# Editing a nanobody against a tunicamycin resistance protein

Our starting design is a 126-residue nanobody that meets its target, a bacterial tunicamycin resistance protein, mainly through its CDR3 loop.

Target: MIVMINGSFGVGKTTVAKLLRDALTGSAIYDPEWAGMVMMRLPQWVNLKGSGTGDFQDIDLWRKSAVAGVRLFRLFASGPVIVPMTFSRRAYFDEIVIGLRCLDPELRVFCLKASLPTVKKRLVARGTRSEGPGAEWIARRIVECAEAHRDTHFGEPVETEDRTAREVAQDITTRLQRD

Starting nanobody: QVQLVESGGGLVQAGGSLRLSCAVSGRTINDLVVGWFRQAPGKEREFVAGITSLFGVTYVADSAKGRFTISRDNAKNSVYLQMDSLKPEDTALYYCAADEPISIMEKFFGLGYDYWGQGTQVTVSS

Co-folded model of the target and the binder:
Amino acid sequence: MIVMINGSFGVGKTTVAKLLRDALTGSAIYDPEWAGMVMMRLPQWVNLKGSGTGDFQDIDLWRKSAVAGVRLFRLFASGPVIVPMTFSRRAYFDEIVIGLRCLDPELRVFCLKASLPTVKKRLVARGTRSEGPGAEWIARRIVECAEAHRDTHFGEPVETEDRTAREVAQDITTRLQRD
Amino acid sequence: QVQLVESGGGLVQAGGSLRLSCAVSGRTINDLVVGWFRQAPGKEREFVAGITSLFGVTYVADSAKGRFTISRDNAKNSVYLQMDSLKPEDTALYYCAADEPISIMEKFFGLGYDYWGQGTQVTVSS
């Protein structure tokens, strides 16, 4: 079983993913960004990031490698594979979801949601902001996510406003058991 | 529990060099992403550099690019920040932080580190 946790930077998806790993026997977290990290070691990667986006998702090779990486990782997993991601572009999200559904027709996709002010507060509470282009890129991405994630296309909505990460993880676990 | 202890801070003249060390205990650095942060008086804490377990991928913030290098030593379970060509504006309390290597993009933008050291002071005199 593949479980994607979609959500904005700062919404708490990493914390929720860790709690789900603890709750789901034999589960593991797979981060598709590792392929992007390899691509970042290439000079062309540095130039692509310097184009002002810094977004691996714009790269066709990365989107295909994300699906391939989950396929390979599943060969070694003994239980559910939890995939935390940040998608706000419908075309990119659809490409990845189609690929993952080919691997597992029972794919579940959840979208963690919170208001923009709450996301901003959580980012401050969970870590120190960097100044400069990286911080500006994060600031743009959280706005994009807040707008895009109003659409349930991006996954089963899971409200996180005024809830602990444990409550959110329990909600997801309960939904997985019902279906 | 992951514990982080920084060392190597001190007073240095502008143009000089220092090497900061972050000794990690409780988990192998092979299972972690480790970052260096700094906080100057009256400023917010900012990300300086990070290194991940997988393939030793590194990221250095623009303010330190070309002057600072991050590295690791698996045998000592330690991460280092080599700081060259130091400037007075590099004066700050430097922190080591770590987390599991999940959502690496967020980590290299300085977000979501769960484990923090106490910090080591770096003072660059003009």
């Amino acid at each position: 079983m593949i479980v994607m946790i979609n959500g904005s930077f700062g919404v708490g998806k990493t914390t929720v993913a860790k709690l789900l790993r603890d709750a789901l026997t034999g589960s593991a977290i797979y981060d598709p960004e590792w392929a992007g990290m390899v691509m970042m070691r290439l000079p062309q990667w540095v130039n692509l990031k310097g184009s002002g986006t810094g977004d691996f998702q714009d790269i066709d090779l990365w989107r295909k490698s994300a699906v391939a990486g989950v396929r390979l990782f599943r060969l070694f997993a003994s239980g559910p594979v939890i995939v935390p991601m940040t998608f706000s572009r419908r075309a990119y999200f659809d490409e990845i979801v189609i690929g993952l559904r080919c691997l597992d027709p029972e794919l579940r996709v959840f979208c963690l949601k919170a208001s923009l002010p709450t996301v901003k507060k959580r980012l401050v509470a969970r870590g120190t902001r960097s100044e400069g282009p990286g911080a500006e890129w994060i600031a743009r991405r959280i706005v994009e996510c807040a707008e895009a994630h109003r659409d349930t296309h991006f996954g089963e909505p899971v409200e996180t406003e005024d809830r602990t990460a444990r409550e959110v993880a329990q909600d997801i676990t309960t939904r997985l058991q019902r279906d | 529990q992951v514990q982080l202890v920084e060392s190597g801070g001190g007073l240095v003249q502008a143009g000089g060099s220092l090497r900061l060390s972050c000794a990690v205990s409780g988990r192998t650095i092979n299972d972690l992403v480790v970052g260096w942060f700094r906080q100057a008086p009256g400023k917010e804490r900012e990300f300086v550099a990070g290194i991940t377990s997988l393939f030793g991928v590194t990221y250095v913030a623009d303010s330190a690019k070309g002057r600072f290098t991050i590295s690791r030593d698996n045998a000592k379970n330690s991460v280092y920040l080599q700081m060259d060509s130091l400037k007075p504006e590099d004066t700050a309390l430097y922190y080591c932080a770590a987390d599991e290597p999940i959502s690496i993009m967020e980590k290299f933008f300085g977000l979501g580190y769960d484990y923090w050291g106490q910090g080591t002071q770096v003072t660059v005199s003009s």

Numbering runs sequentially along each chain, without an antibody scheme. Every structure and effect here is computed, with designs judged at their predicted interface, and nothing is measured.

CDR3 forms salt bridges with the target's Lys13, Lys18 and Arg21, hydrogen-bonds to Asp31 and Glu33, and lays hydrophobic side chains against Leu123, Trp137 and Ile138. CDR2 rests on the target helix carrying Trp34, Met37 and Arg41. Each step edits the parent sequence, meaning the best nanobody so far.

## Step 1: E100D + I104L

The binder's Glu100 lies against target Lys18 and pairs with Arg21. Its Ile104 touches target Met37 and makes backbone hydrogen bonds to Asp31 and Glu33. Could you say whether these edits are favourable for binding?

Prediction: No, unfavourable.

The variant has no reliable pose. Aspartate may be too short to reach Arg21, or leucine's different branching may fit poorly, but the edits cannot be separated. The parent stays.

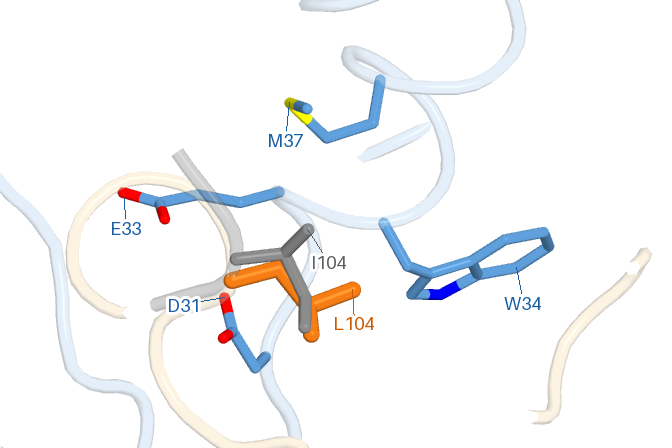
I104L near target Asp31, Glu33, Trp34 and Met37, with the old side chain gray, the new one orange and target residues blue. The close-ups each come from a single predicted structure, whose polar contacts are dashed; the discussion ignores those that don't recur across predictions.

## Step 2: E100R

The binder's Glu100, beside target Lys18 and Arg21, now reverses its charge. What does this do to binding?

Prediction: It impairs binding severely.

No dependable pose emerges. Arginine probably replaces a salt bridge with repulsion from both basic neighbours, and we keep glutamate.

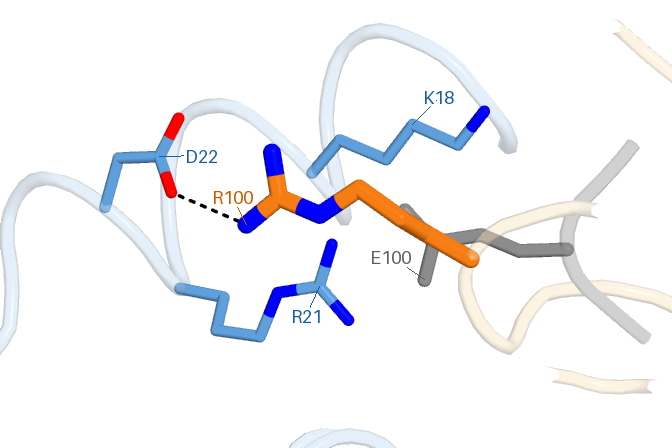
E100R with target Lys18, Arg21 and Asp22.

## Step 3: P101H + G112Y

The binder's Pro101 only grazes target Asp31, and its Gly112 only grazes Arg126. Does enlarging both favour or disfavour binding?

Prediction: It strongly disfavours binding.

The placement becomes uncertain, and both edits are dropped. Such light contacts explain little, though proline and glycine often shape a loop.

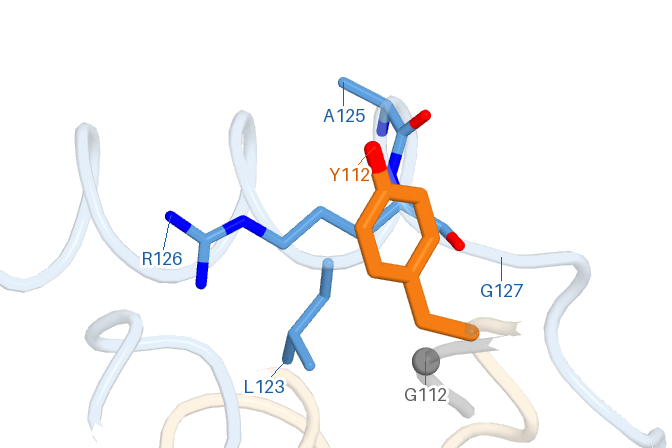
G112Y, laid onto the parent's pose, with target Leu123, Ala125, Arg126 and Gly127.

## Step 4: L111Y

The binder's Leu111 sits against target Leu123 and Ile138. In your opinion, does tyrosine push affinity up or down?

Prediction: Up.

Tyr111 keeps both partners and adds Thr128, so its larger ring probably fills this surface better. Elsewhere, binder Phe37 reaches target Gly127 and binder Asp99 pairs with Arg126, while CDR2 loses contacts with Arg41. This becomes the parent sequence.

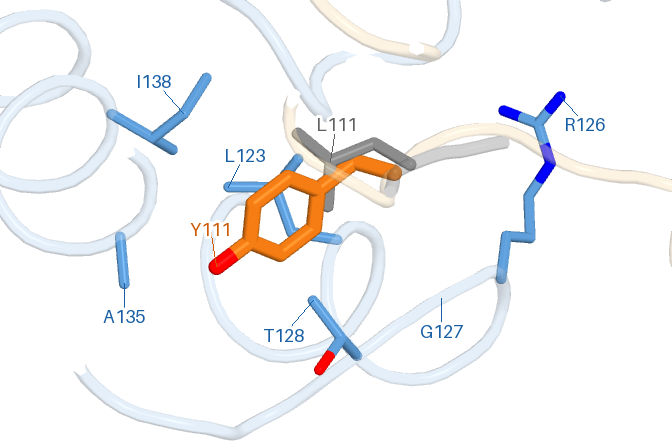
L111Y with target Leu123, Arg126, Thr128 and Ile138.

## Step 5: E106D

The binder's Glu106 leans on target Phe9 and forms a salt bridge with Lys13. Does shortening it reduce the nanobody's hold?

Prediction: Yes, the hold is greatly reduced.

There is no trustworthy pose. The charge is unchanged, which suggests that glutamate's extra reach matters. Glu106 stays.

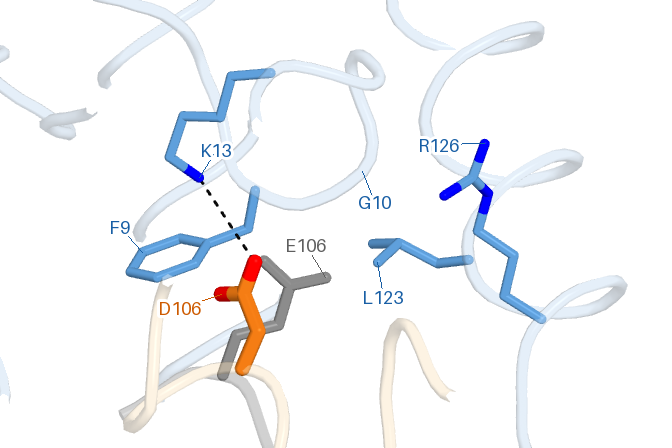
E106D with target Phe9, Gly10 and Lys13.

## Step 6: G112Y

In the current parent, Gly112 hydrogen-bonds through its backbone to target Arg126. Consider tyrosine here on its own. Does it raise, lower or preserve binding?

Prediction: It lowers it.

Tyr112 touches target Thr14 and Arg126 and hydrogen-bonds to Thr15. However, the backbone bonds disappear, as does binder Asp99's salt bridge to Arg126. The ring seems to cost a close approach worth more than its new contacts, so glycine remains.

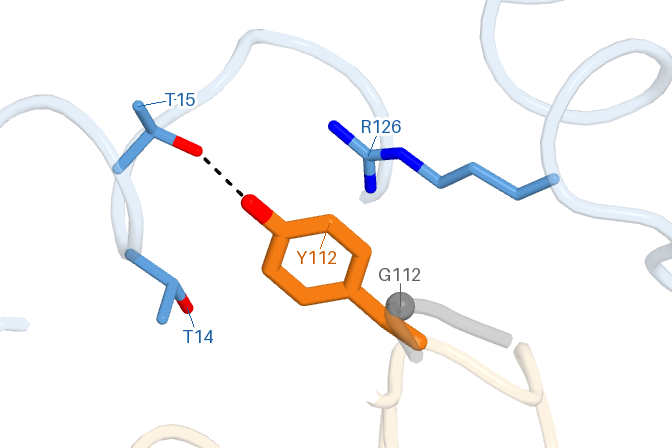
G112Y with target Thr14, Thr15 and Arg126.

## Step 7: F109K

The binder's Phe109 rests on target Gly134, Trp137 and Ile138. Is lysine a favourable replacement?

Prediction: Yes, favourable.

Lys109 retains only Trp137, so local contacts do not explain the gain. A small repositioning may help: binder framework residue Arg45 gains a backbone bond with target Ser130, despite approaching the like-charged Arg129. F109K is carried forward.

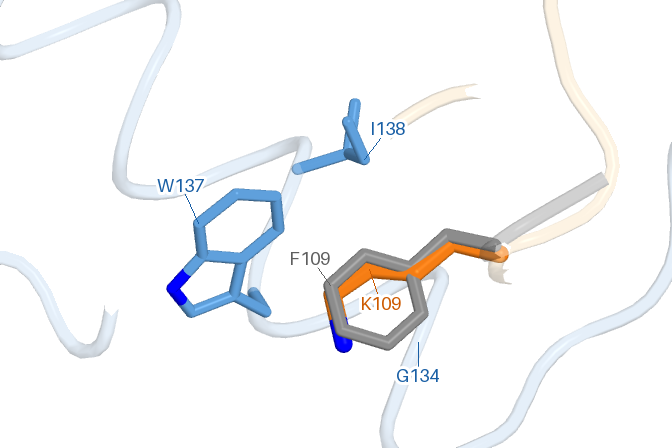
F109K with target Gly134, Trp137 and Ile138.

## Step 8: L32Y + P101N

Leu32, in the binder's CDR1, has no lasting target contact, while Pro101 now makes a backbone hydrogen bond to target Trp34. What does this pair do to binding?

Prediction: It enhances binding.

Tyr32 likewise makes no lasting contact, and Asn101 keeps the Trp34 bond. Farther away, binder Arg45 bonds to target Ala125's backbone and binder Trp116 meets Arg126. The effect looks indirect, and neither edit can take the credit alone. Both join the parent.

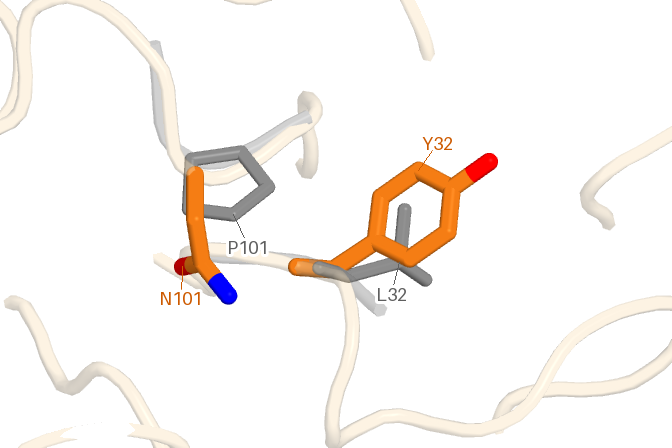
P101N and L32Y, with no target residue close enough to be drawn.

## Step 9: N101G + Y113R

The binder's Asn101 and Tyr113 hydrogen-bond through their backbones to target Trp34 and Arg126, respectively. Do these edits favour or disfavour binding?

Prediction: They disfavour it heavily.

The complex has no convincing arrangement. Glycine could loosen the loop, or arginine could repel target Arg126. Neither edit is kept.

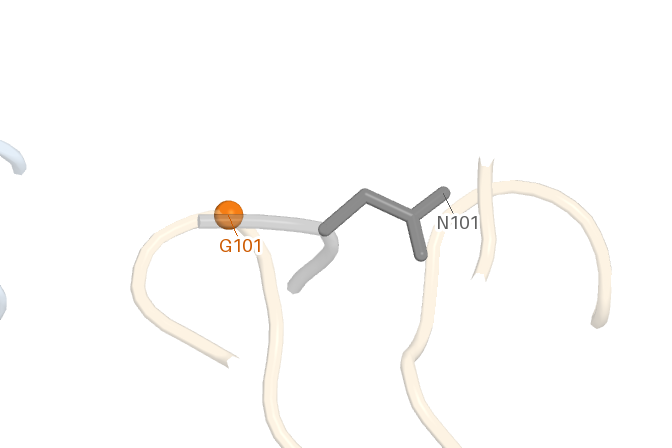
N101G, laid onto the parent's pose, with no target residue close enough to be drawn.

## Step 10: Y111N

The binder's Tyr111 covers target Leu123, Thr128 and Ile138. Which way would you expect asparagine to move affinity?

Prediction: Sharply down.

No reliable pose remains. A small polar side chain probably cannot cover the hydrophobic patch that leucine and tyrosine both reach. Tyrosine stays.

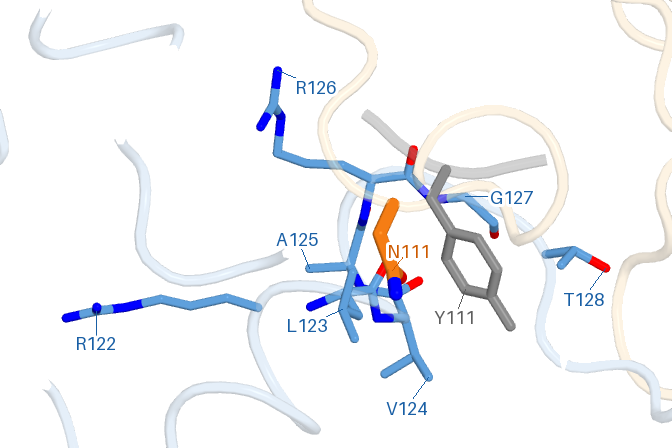
Y111N, laid onto the parent's pose, with target Leu123, Arg126, Gly127 and Thr128.

## Step 11: I104M

The binder's Ile104 touches target Met37 and makes a backbone bond to Glu33. Does methionine loosen the hold?

Prediction: Yes, considerably.

The variant cannot be placed with confidence, so no contacts explain why this parent tolerates methionine so poorly. The parent is unchanged.

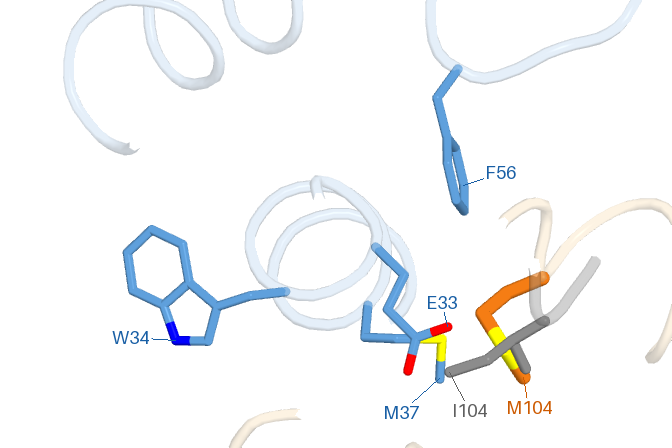
I104M with target Glu33, Trp34, Met37 and Phe56.

## Step 12: T52A + I104M

Now the same change to Ile104, beside target Glu33 and Met37, accompanies an edit to the binder's Thr52, a CDR2 residue with no persistent target contact. Does the pair raise, lower or preserve binding?

Prediction: It raises it.

Met104 keeps the backbone bond and nestles against target Glu33, Trp34 and Met37. Binder Phe108 also reaches Met37. Ala52 makes no steady contact, yet it is the only difference from the previous step's variant. Perhaps it makes room for CDR3 to accommodate methionine, although T52A alone is untested. Both edits are carried forward.

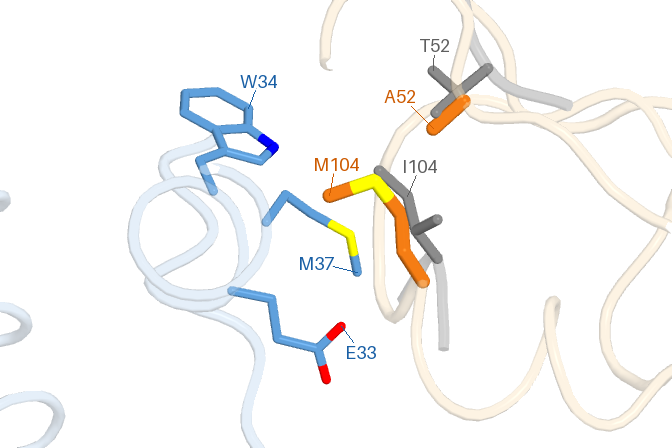
I104M and T52A, with target Glu33, Trp34 and Met37.

## Step 13: I102L + Y111M

The binder's Ile102 fits against target Thr14, Lys18, Ile29 and Pro84, and its Tyr111 against Leu123, Thr128 and Ile138. Are these hydrophobic replacements favourable?

Prediction: No, highly unfavourable.

Leu102 trades Pro84 for Asp31, Met111 loses Leu123, and binder Phe37 leaves target Gly127 and Thr128. Shape seems to matter beyond hydrophobicity, though either edit could be responsible. Both are discarded.

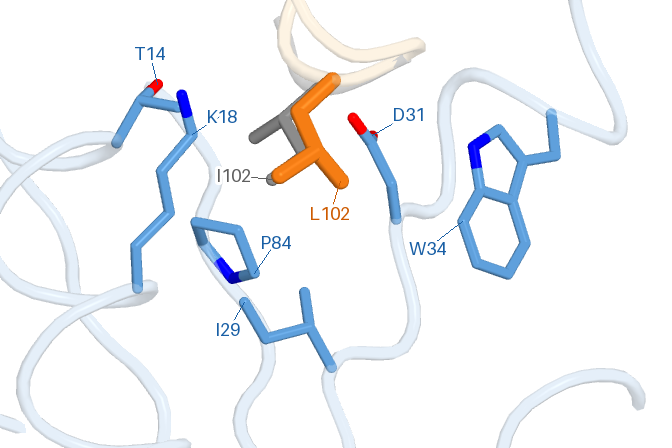
I102L with target Thr14, Lys18, Ile29, Asp31 and Pro84.

## Step 14: Y113R

The binder's Tyr113 shares a backbone hydrogen bond with target Arg126. What does arginine, on its own, do to binding?

Prediction: It greatly impairs binding.

The pose is unreliable. A positive charge near target Lys18 and Arg126 is a plausible cause, as is losing the ring's support of the loop. This edit may also account for step 9, and tyrosine stays.

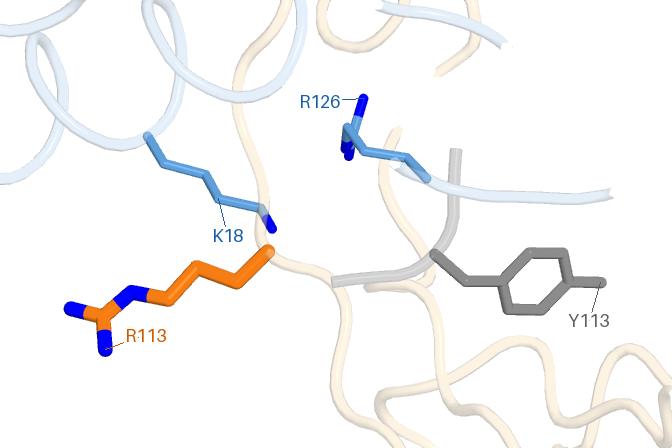
Y113R, laid onto the parent's pose, with target Lys18 and Arg126.

## Step 15: D99S + G110A

The binder's Asp99 forms salt bridges with target Lys18 and Arg126, and its Gly110 bonds backbone to backbone with Thr128. Do these edits favour or disfavour binding?

Prediction: They markedly disfavour it.

No clear pose is found. Serine cannot form salt bridges, and alanine may crowd a close backbone contact, but their shares are unknown. Neither is kept.

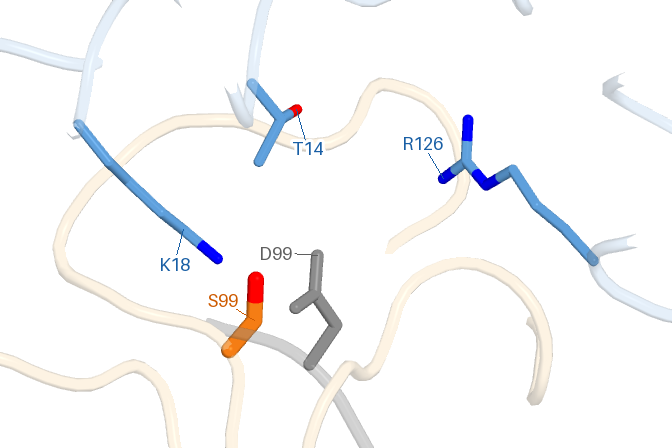
D99S with target Thr14, Lys18 and Arg126.

## What this target wants

The best design comes from step 12 and carries L32Y + T52A + P101N + I104M + F109K + L111Y. Its interface is modelled with confidence, and its predicted binding is far better than the start's.

Best nanobody: QVQLVESGGGLVQAGGSLRLSCAVSGRTINDYVVGWFRQAPGKEREFVAGIASLFGVTYVADSAKGRFTISRDNAKNSVYLQMDSLKPEDTALYYCAADENISMMEKFKGYGYDYWGQGTQVTVSS

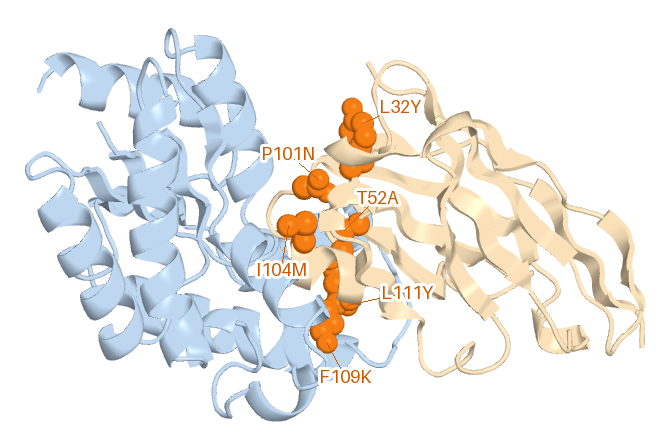
The whole final complex, with the target pale blue, the binder pale orange and side chains that differ from the start as orange spheres.

The predictions favour acidic binder residues facing the target's Lys18, Arg21 and Arg126: Asp99, Glu100 and Asp114. They also favour full-length glutamate at binder position 106, beside target Phe9.

For packing, they favour a large aromatic residue at 111 over target Leu123, Thr128 and Ile138, retaining Ile102 against target Ile29 and Pro84, and Met104 against target Trp34 and Met37, provided Ala52 accompanies it. Position 109 does better with lysine than phenylalanine.

The target loop from Arg126 to Ser130 is held largely through backbone bonds, from the binder's Gly110, Gly112, Tyr113 and framework Arg45, so keeping those glycines looks prudent. The predictions argue against arginine at 100 or 113, a shorter acid at 106, a small polar residue at 111 and bulk at 112.